Mutating an antibody Fv against pyrimidine/purine nucleoside phosphorylase

The target is pyrimidine/purine nucleoside phosphorylase from Betaproteobacteria.

Target sequence: MSITEKIDGIAVATKANVYFDGKCVSHGIQFADGTKKSVGVILPATLTFNTGAPEVMEGVAGSCRVRLKGPDGEPGEWKTYGAGQSFDVPGNSSFDIEVSGEPYHYICHFG

Starting Fv, numbered sequentially along each chain: VH: QVQLKESGPGLVAPSQSLSITCTVSGFSLTQWPVHWVRQPPGKGLEWLGVIDYNGDARYNSALMSRLSINRDNSKSQVFLKLNSLQTDDTAIYYCARQWGRHGEGYDYWGQGTLVTVSA VL: DIQMTQSPASLSASVGETVTITCRASENIYDYLAWYQHKQGKSPQLLVYNAANLLEGVPSRFSGSGSGTQFSLKINSLQPEDFGSYYCQHLDPFRQTFGGGTKLEIK

Structure prediction before any mutation:
Amino acid sequence: MSITEKIDGIAVATKANVYFDGKCVSHGIQFADGTKKSVGVILPATLTFNTGAPEVMEGVAGSCRVRLKGPDGEPGEWKTYGAGQSFDVPGNSSFDIEVSGEPYHYICHFG
Amino acid sequence: QVQLKESGPGLVAPSQSLSITCTVSGFSLTQWPVHWVRQPPGKGLEWLGVIDYNGDARYNSALMSRLSINRDNSKSQVFLKLNSLQTDDTAIYYCARQWGRHGEGYDYWGQGTLVTVSA
Amino acid sequence: DIQMTQSPASLSASVGETVTITCRASENIYDYLAWYQHKQGKSPQLLVYNAANLLEGVPSRFSGSGSGTQFSLKINSLQPEDFGSYYCQHLDPFRQTFGGGTKLEIK
């Protein structure tokens, strides 16, 4: 498992996305080829995020528990992810994420 | 049961200010940015601005000196104010919910409210 | 400042025909483009995001394509409910611009 420690050659949107009174903060980033992603941190909390395009959440530091919205609209089972692990979120859906103790740092791939 | 609904003044005189309220239901303003778009008669759509997750606004640069967007999360309302009205500000005004956390489009729109700027 | 040029401005077609609407950006916008349908008296409806991805529930006769500065919306086998106006929109974290629109009318 490798952990991404830095990303070179990107534009960073200097205005952050601030969610849930600062419990999650992220910055949009854009690569030279036009690929867009975001980098962020989630402080200890249980939060619900909604997706448009499908997402892949790549862990950089810390750990979290995640449950996706199931096919009947009910929450699925909690699964644990940490640094170097990723989880997929379907488009037009949602997920609950729980961070306990140390902050969870991530890269969000979407599109 | 996501809904957005614009409420505006209908007819306004030039040089006055326009105030429109977008009332939303079925979602939280802290989880979904809301955009404003207008359509002048016989013309296309024009983006006006957005209020994002933390309540910060960004505006169309051509209008930013006259435009402000604010919200009241407890009332589920977003407010558009456009100052120093001119007749070419006549348009149908829409509020719309941003689809996706990264801005892939607007999935739910209000029905629109016509504002006529006429002497 | 990005300009989005749509063509044609209006288009007449019969039910069952296939039509293509184009959108040109004044600079490279990669795939940051959405398509909307706007019927008179109704609000716009999102059809396509990121140039080529259909929103859930949009009929498969719609397809988007393109990247960079040239984009197309294709509607195969037109149905009566497809007549109306269509708009492209460039949107990224910095800028949002609509095209001028294409009115699709029944022949």
């Amino acid at each position: 498992m490798s952990i991404t420690e830095k990303i070179d050659g990107i534009a960073v949107a200097t205005k952050a996305n601030v969610y849930f009174d600062g419990k999650c903060v992220s910055h949009g980033i854009q690569f030279a080829d036009g690929t867009k992603k975001s980098v962020g941190v989630i402080l200890p909390a249980t939060l619900t995020f909604n997706t448009g395009a499908p997402e892949v959440m790549e862990g950089v530091a810390g750990s979290c528990r995640v449950r996706l919205k199931g096919p009947d609209g009910e929450p699925g089972e909690w699964k644990t992810y940490g640094a170097g692990q990723s989880f997929d979120v379907p488009g037009n859906s949602s997920f609950d994420i729980e961070v306990s103790g140390e902050p969870y740092h991530y890269i969000c791939h979407f599109g | 049961q996501v809904q957005l609904k614009e409420s505006g003044p209908g007819l306004v005189a030039p040089s006055q200010s326009l105030s429109i309220t977008c009332t939303v239901s079925g979602f939280s303003l802290t989880q979904w940015p809301v955009h404003w778009v207008r359509q002048p008669p016989g013309k296309g759509l024009e983006w006006l601005g957005v209020i994002d997750y933390n309540g910060d606004a960004r505006y169309n640069s051509a209008l930013m000196s006259r435009l402000s967007i604010n919200r009241d999360n407890s009332k589920s309302q977003v407010f558009l104010k456009l100052n120093s009205l001119q007749t070419d500000d006549t348009a149908i005004y829409y509020c719309a919910r941003q689809w996706g956390r990264h801005g892939e489009g607007y999935d739910y729109w209000g029905q629109g409210t016509l504002v006529t700027v006429s002497a | 400042d990005i300009q989005m040029t749509q063509s044609p401005a209006s288009l007449s077609a019969s039910v069952g025909e296939t039509v293509t609407i184009t959108c040109r950006a004044s600079e490279n916008i990669y795939d940051y483009l959405a398509w909307y349908q706007h019927k008179q008296g109704k609000s716009p409806q999102l059809l396509v995001y990121n140039a080529a991805n259909l929103l859930e529930g949009v009929p498969s006769r719609f397809s988007g394509s393109g990247s960079g500065t040239q984009f197309s919306l294709k509607i195969n086998s037109l149905q009566p409910e497809d007549f109306g106006s269509y708009y492209c929109q460039h949107l990224d974290p910095f800028r949002q611009t609509f095209g001028g629109g294409t009115k699709l009318e029944i022949k």

All structures and changes in binding described here are computed predictions rather than measurements.

Round 1 puts arginine in place of heavy-chain Tyr53 and tryptophan in place of light-chain Tyr32. The first tyrosine rests against target Tyr19, while the second lies along target Lys36 and hydrogen-bonds to target Gln30 and the Gly34 backbone. The variant badly underperforms the starting design in silico and is dropped. It has no reliable predicted placement, so new contacts cannot be read. Tryptophan lacks tyrosine's hydroxyl and arginine replaces a ring with a charge, so either could be responsible.

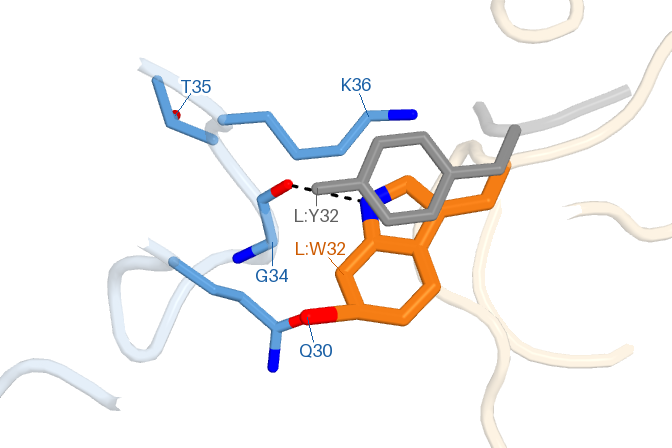
Tryptophan in place of light-chain Tyr32, with the old side chain gray, the new one orange, and target Gln30, Gly34, Thr35 and Lys36 blue. In every panel, a dashed line is a polar contact in that particular model; the description keeps to bonds found in a majority of the models.

Round 2 tries arginine in place of heavy-chain Gln31, a CDR-H1 residue that touches target Phe20 and hydrogen-bonds to the target's Thr48 backbone. Predicted performance is about level, so the starting sequence remains the working design. The arginine contacts target Phe20 and Thr48 and bonds to Asn50, while heavy-chain His102 gains a hydrogen bond to target Ser38. This may simply exchange one set of polar contacts for a comparable one.

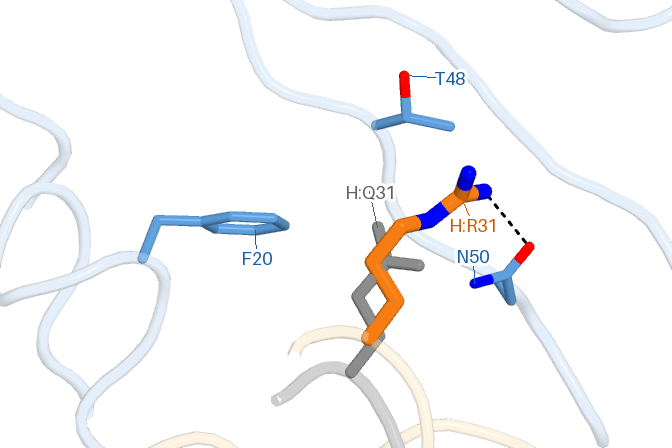
Arginine in place of heavy-chain Gln31, beside target Phe20, Thr48 and Asn50.

Round 3 places arginine in place of heavy-chain Glu104, which sits in CDR-H3 against target Ala53. The mutant underperforms by a wide margin and is discarded. No dependable complex emerges, but a longer side chain of opposite charge could disturb the loop or its fit against the target.

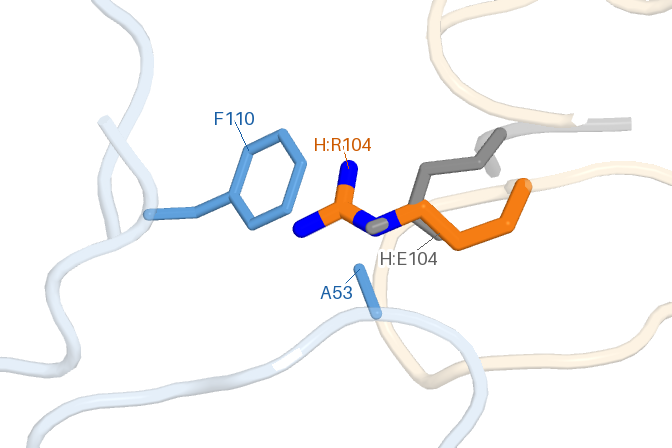
Arginine in place of heavy-chain Glu104, with target Ala53 and Phe110.

Round 4 tests aspartate in place of heavy-chain Trp99, which covers target Gly52 and Ala53 and hydrogen-bonds to Asn92. In silico it falls far below the working design, and tryptophan stays. The binding arrangement becomes uncertain. A broad ring can lie closely over a loop of such small residues, and a short, charged side chain probably cannot replace that surface.

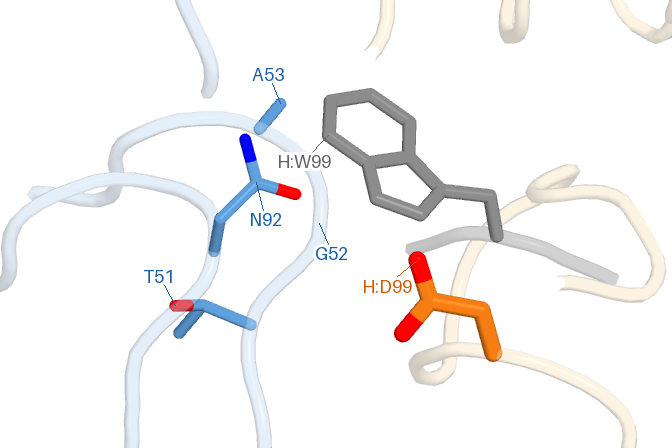
Aspartate in place of heavy-chain Trp99, near target Gly52, Ala53 and Asn92.

Round 5 combines valine in place of heavy-chain Asn54, which touches target Val18, with arginine in place of light-chain Tyr32, the partner of target Gln30, Gly34 and Lys36. The pair underperforms heavily and is set aside. Its position on the target is unresolved. Arginine would bring positive charge near target Lys36, a plausible penalty, though the valine's effect cannot be separated.

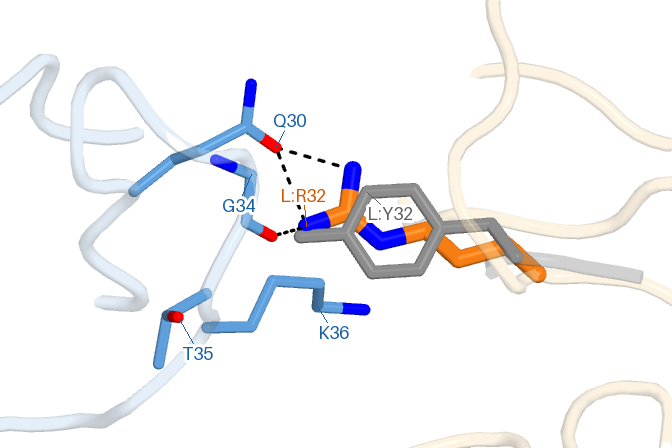
Arginine in place of light-chain Tyr32, with target Gln30, Gly34 and Lys36.

Round 6 introduces phenylalanine in place of heavy-chain Tyr53 and threonine in place of heavy-chain Arg101. The tyrosine meets target Tyr19, and the arginine lies against target Phe49 while forming a salt bridge with Glu55. Computed performance drops steeply, and neither is kept. There is no trustworthy structure to inspect. Phenylalanine loses only a hydroxyl, whereas threonine loses both reach and charge, making it the likelier cause.

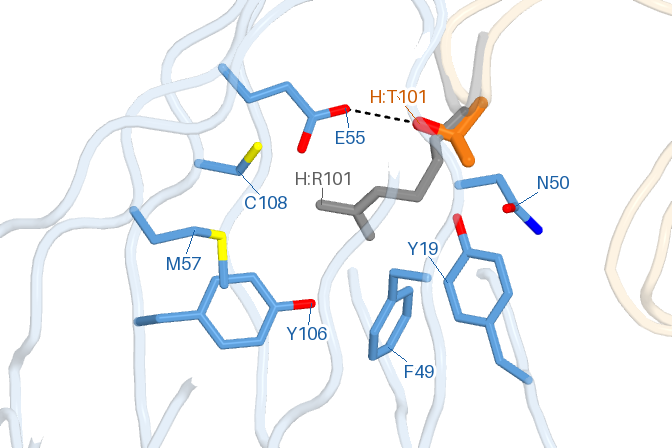
Threonine in place of heavy-chain Arg101, among target residues including Tyr19, Phe49 and Glu55.

Round 7 puts aspartate in place of heavy-chain Gly103, a CDR-H3 residue with no consistent target contact. This variant outperforms the working design in silico and takes its place. The aspartate only grazes target Lys36, and heavy-chain Arg101 gains contact with target Tyr19. Attraction to the lysine may help, as may a less flexible loop once glycine is gone.

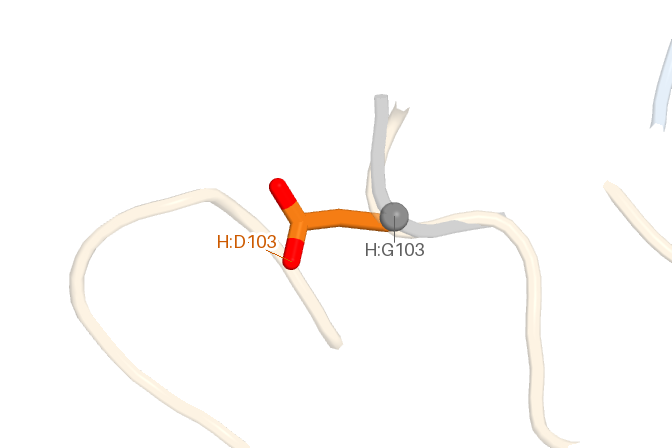
Aspartate in place of heavy-chain Gly103, with no target residue close enough to draw.

Round 8 tries serine in place of heavy-chain Trp99, still lying over target Gly52 and Ala53 and bonded to Asn92. The result is severe underperformance, so the mutation is dropped. The prediction settles on no clear placement. Since neutral serine fares poorly just as aspartate does, loss of the large ring explains both better than charge alone.

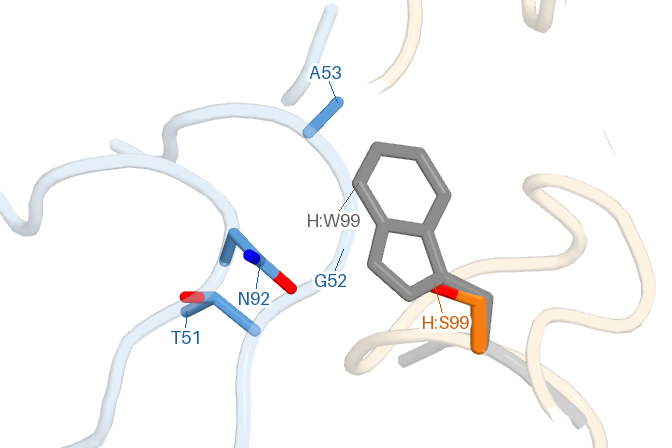
Serine in place of heavy-chain Trp99, laid onto the earlier design's pose beside target Gly52, Ala53 and Asn92.

Round 9 pairs leucine in place of heavy-chain Asn54 with isoleucine in place of light-chain Tyr30. The asparagine touches target Val18 and now bonds to the Asp21 backbone, while the tyrosine rests on target Asp33 and Gly34. Together they greatly underperform and are not retained. No reliable contacts can be assigned. Branched isoleucine may cover that target turn less well than a flat ring, but leucine could also contribute.

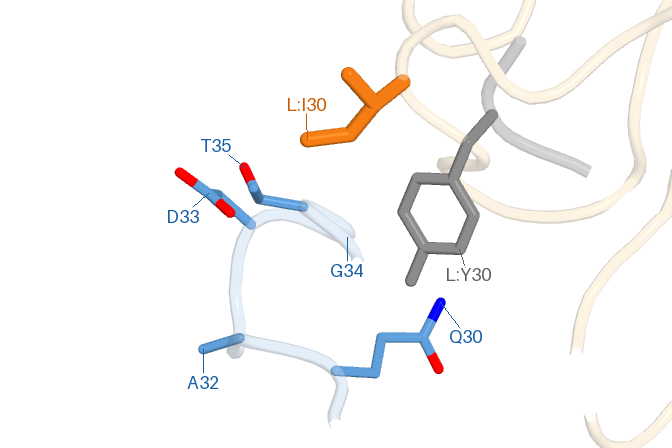
Isoleucine in place of light-chain Tyr30, near target residues including Asp33 and Gly34.

Round 10 brings histidine in place of heavy-chain Arg101 and asparagine in place of light-chain Tyr32. The arginine contacts target Tyr19, Phe49 and Glu55, and the tyrosine contacts target Gln30, Gly34 and Lys36. This variant trails far behind in silico and is discarded. Histidine still touches target Phe49 and hydrogen-bonds to Glu55 and the Asn50 backbone, but the salt bridge is gone. Asparagine touches and bonds to target Lys36 alone. The new bonds apparently do not repay the losses.

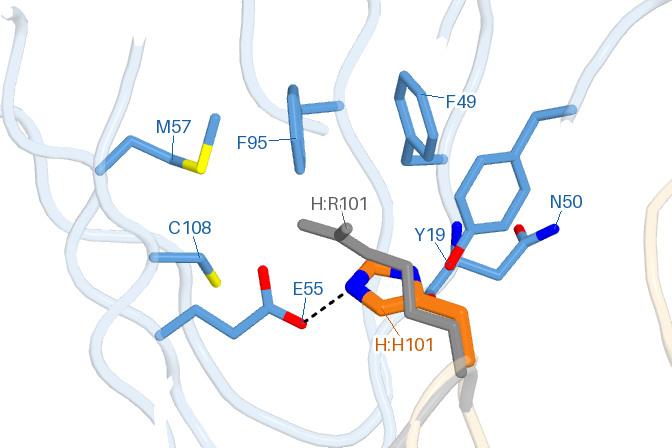
Histidine in place of heavy-chain Arg101, with target Tyr19, Phe49, Asn50 and Glu55.

Round 11 tests isoleucine in place of heavy-chain Asn54 and asparagine in place of heavy-chain His102. The old asparagine contacts target Val18 and Asp21, while the histidine bonds to target Glu55 and leans on Phe110. The combination outperforms in silico and becomes the working design. Isoleucine spans target Val18 and Tyr19, a suitable surface for a nonpolar side chain. The new asparagine touches target Lys36 and Phe110, with a backbone hydrogen bond to that lysine, and heavy-chain Asp103 now forms a salt bridge with it too. Either mutation, or both, could supply the gain.

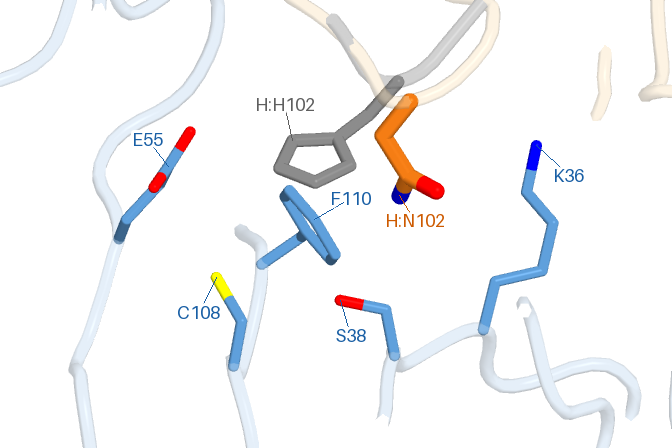
Asparagine in place of heavy-chain His102, with target Lys36, Glu55 and Phe110.

Round 12 restores asparagine in place of heavy-chain Ile54 and adds histidine in place of heavy-chain Arg101. Both outgoing residues touch target Tyr19, with isoleucine also on Val18 and arginine on Phe49 and Glu55. The variant underperforms, leaving the working design unchanged. Asparagine touches only target Val18, and histidine reaches target Phe110 and the Asn50 backbone. Heavy-chain Asp52 and Asp56 gain salt bridges to target Lys15, but those to target Glu55 and Lys36 disappear, which seems an unfavorable trade.

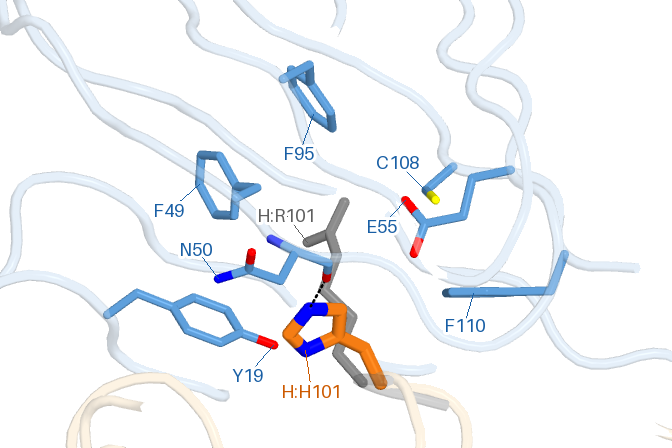
Histidine in place of heavy-chain Arg101, near target Phe49, Asn50, Glu55 and Phe110.

Round 13 puts histidine in place of both heavy-chain Arg101, the salt-bridge partner of target Glu55, and heavy-chain Asn102, which contacts target Lys36 and Phe110. It underperforms sharply in silico and is dropped. Heavy-chain His101 touches target Tyr19 and bonds to the Asn50 backbone. Heavy-chain His102 keeps the backbone bond to target Lys36 and the Phe110 contact, adding a hydrogen bond to Glu55. That probably cannot replace the lost salt bridges to target Glu55 and Lys36.

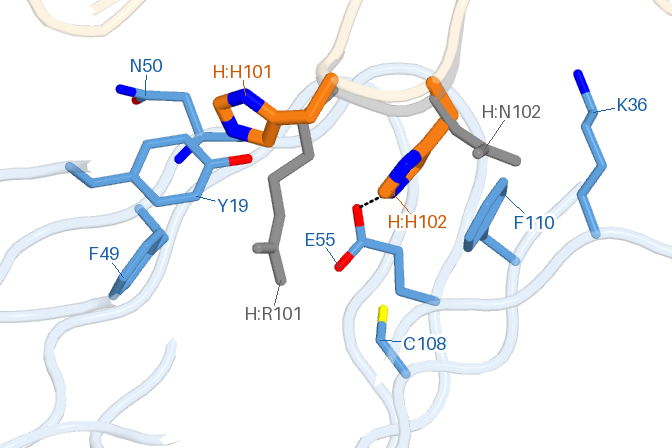
Histidines in place of heavy-chain Arg101 and Asn102, with target Tyr19, Lys36, Asn50, Glu55 and Phe110.

Round 14 tries proline in place of light-chain Tyr32, which bonds to target Gln30 and Gly34 and lies along Lys36. Predicted performance is far lower, so tyrosine stays. Proline merely brushes target Gln30 and Lys36, light-chain Tyr30 loses target Asp33, and heavy-chain Arg58 ends up near the like-charged target Lys15. Every replacement of this tyrosine has come with a large drop, suggesting that its ring and hydroxyl work together.

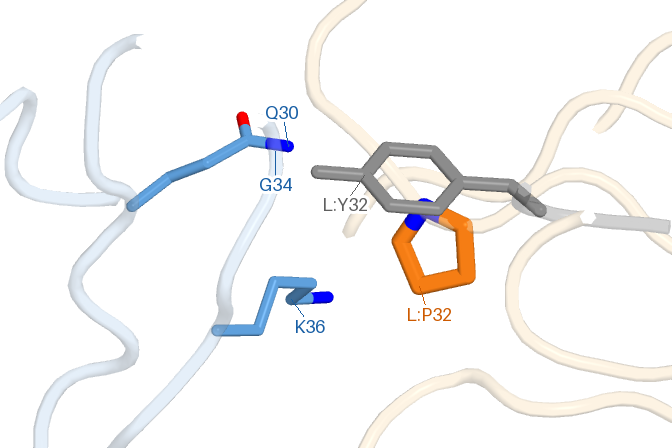
Proline in place of light-chain Tyr32, beside target Gln30, Gly34 and Lys36.

Round 15 introduces isoleucine in place of heavy-chain Asp52, a CDR-H2 residue without a persistent target contact. The mutant underperforms drastically and is rejected. It cannot be placed with confidence, and the working design's contacts do not explain why. The aspartate may support the loop's shape or complement nearby target Lys15.

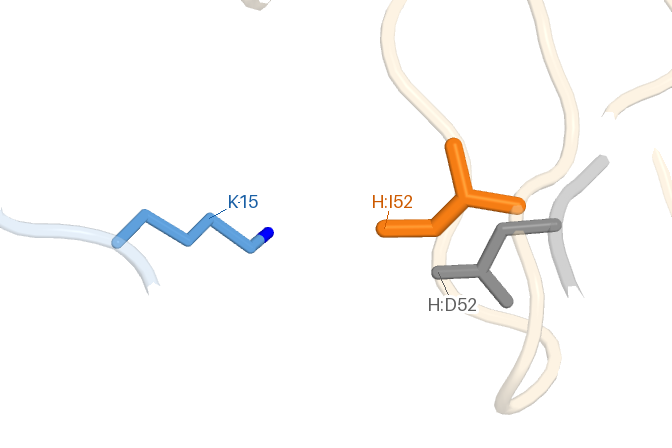
Isoleucine in place of heavy-chain Asp52, with target Lys15.

Round 16 tests histidine in place of heavy-chain Arg101 alone, replacing the side chain that meets target Tyr19, Phe49 and Glu55. It underperforms by a large margin in silico, and arginine is retained. Histidine makes only a hydrogen bond to the target's Asn50 backbone. Heavy-chain Asp103 loses its salt bridge to target Lys36, and heavy-chain Glu104 its bond to the target's Ala53 backbone, so arginine probably helps seat the whole loop. The drop is milder in round 12, with asparagine at heavy-chain position 54, which cautions against crediting isoleucine for round 11.

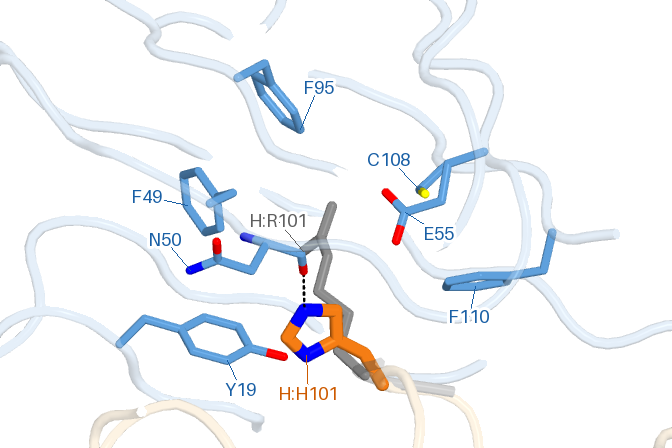
Histidine in place of heavy-chain Arg101, among target Tyr19, Phe49, Asn50 and Glu55.

Round 17 combines proline in place of heavy-chain Ser28, which has no regular target contact, with glutamate in place of heavy-chain Gln31, which touches target Phe20. The pair outperforms the working design in silico, and both are carried forward. Glutamate keeps target Phe20, adds Thr48 and hydrogen-bonds to Asn50, while proline makes no lasting contact. Arginine makes the same contacts in round 2 without a gain, so these alone are an incomplete explanation. Glutamate's charge or a stiffening of CDR-H1 by proline may matter.

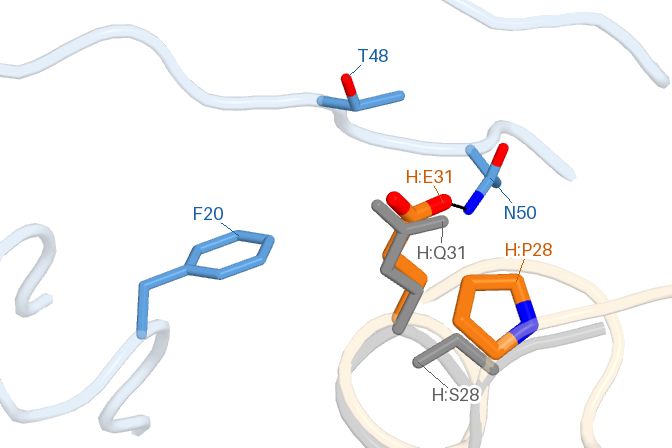
Glutamate in place of heavy-chain Gln31 and proline in place of heavy-chain Ser28, with target Phe20, Thr48 and Asn50.

Round 18 puts glutamine in place of light-chain Glu56, a CDR-L2 residue that just reaches target Asn92. The prediction is essentially unchanged, and the mutation is not adopted. Glutamine makes the same glancing contact, suggesting that charge matters little at this edge.

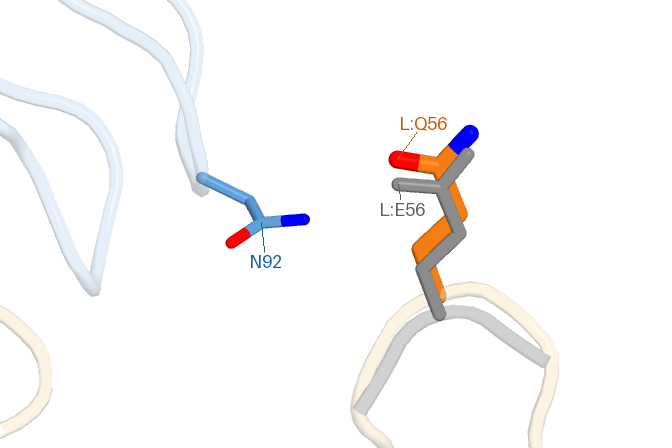
Glutamine in place of light-chain Glu56, beside target Asn92.

The best design overall is the one from round 17: VH: QVQLKESGPGLVAPSQSLSITCTVSGFPLTEWPVHWVRQPPGKGLEWLGVIDYIGDARYNSALMSRLSINRDNSKSQVFLKLNSLQTDDTAIYYCARQWGRNDEGYDYWGQGTLVTVSA VL: DIQMTQSPASLSASVGETVTITCRASENIYDYLAWYQHKQGKSPQLLVYNAANLLEGVPSRFSGSGSGTQFSLKINSLQPEDFGSYYCQHLDPFRQTFGGGTKLEIK

It carries heavy-chain Pro28, Glu31, Ile54, Asn102 and Asp103, with the light chain unchanged. It far outperforms the starting design in silico, and its interface is predicted with confidence.

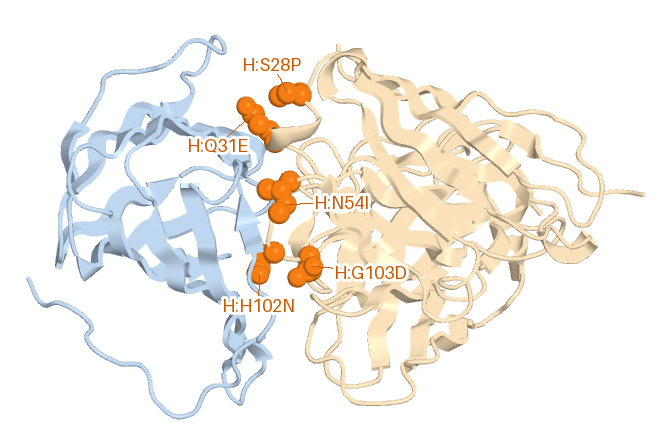
The whole final complex, with the target pale blue, the binder pale orange and the side chains that differ from the start as orange spheres.

For this target, the predictions favor a CDR-H3 that combines a large ring with matched charges. Heavy-chain Trp99 covers target Gly52 and bonds to Asn92, heavy-chain Arg101 lies on target Phe49 and pairs with Glu55, and heavy-chain Asp103 pairs with target Lys36. Heavy-chain Glu104 holds the target's Ala53 backbone. Light-chain position 32 favors tyrosine for its bonds to target Gln30 and Gly34. Light-chain Tyr30 and heavy-chain Tyr53 add aromatic contacts, although neither is tested alone.

The predictions also favor two heavy-chain pairs whose members cannot be credited separately. One is nonpolar Ile54 on target Val18 and Tyr19 together with small, polar Asn102 beside target Lys36. The other is Pro28 together with Glu31, which bonds to target Asn50. They disfavor shrinking heavy-chain Trp99, trading the heavy-chain Arg101 salt bridge for hydrogen bonds, putting arginine at heavy-chain position 104 and replacing light-chain Tyr32. They also favor keeping heavy-chain Asp52, a reminder that a residue can matter without steadily touching the target.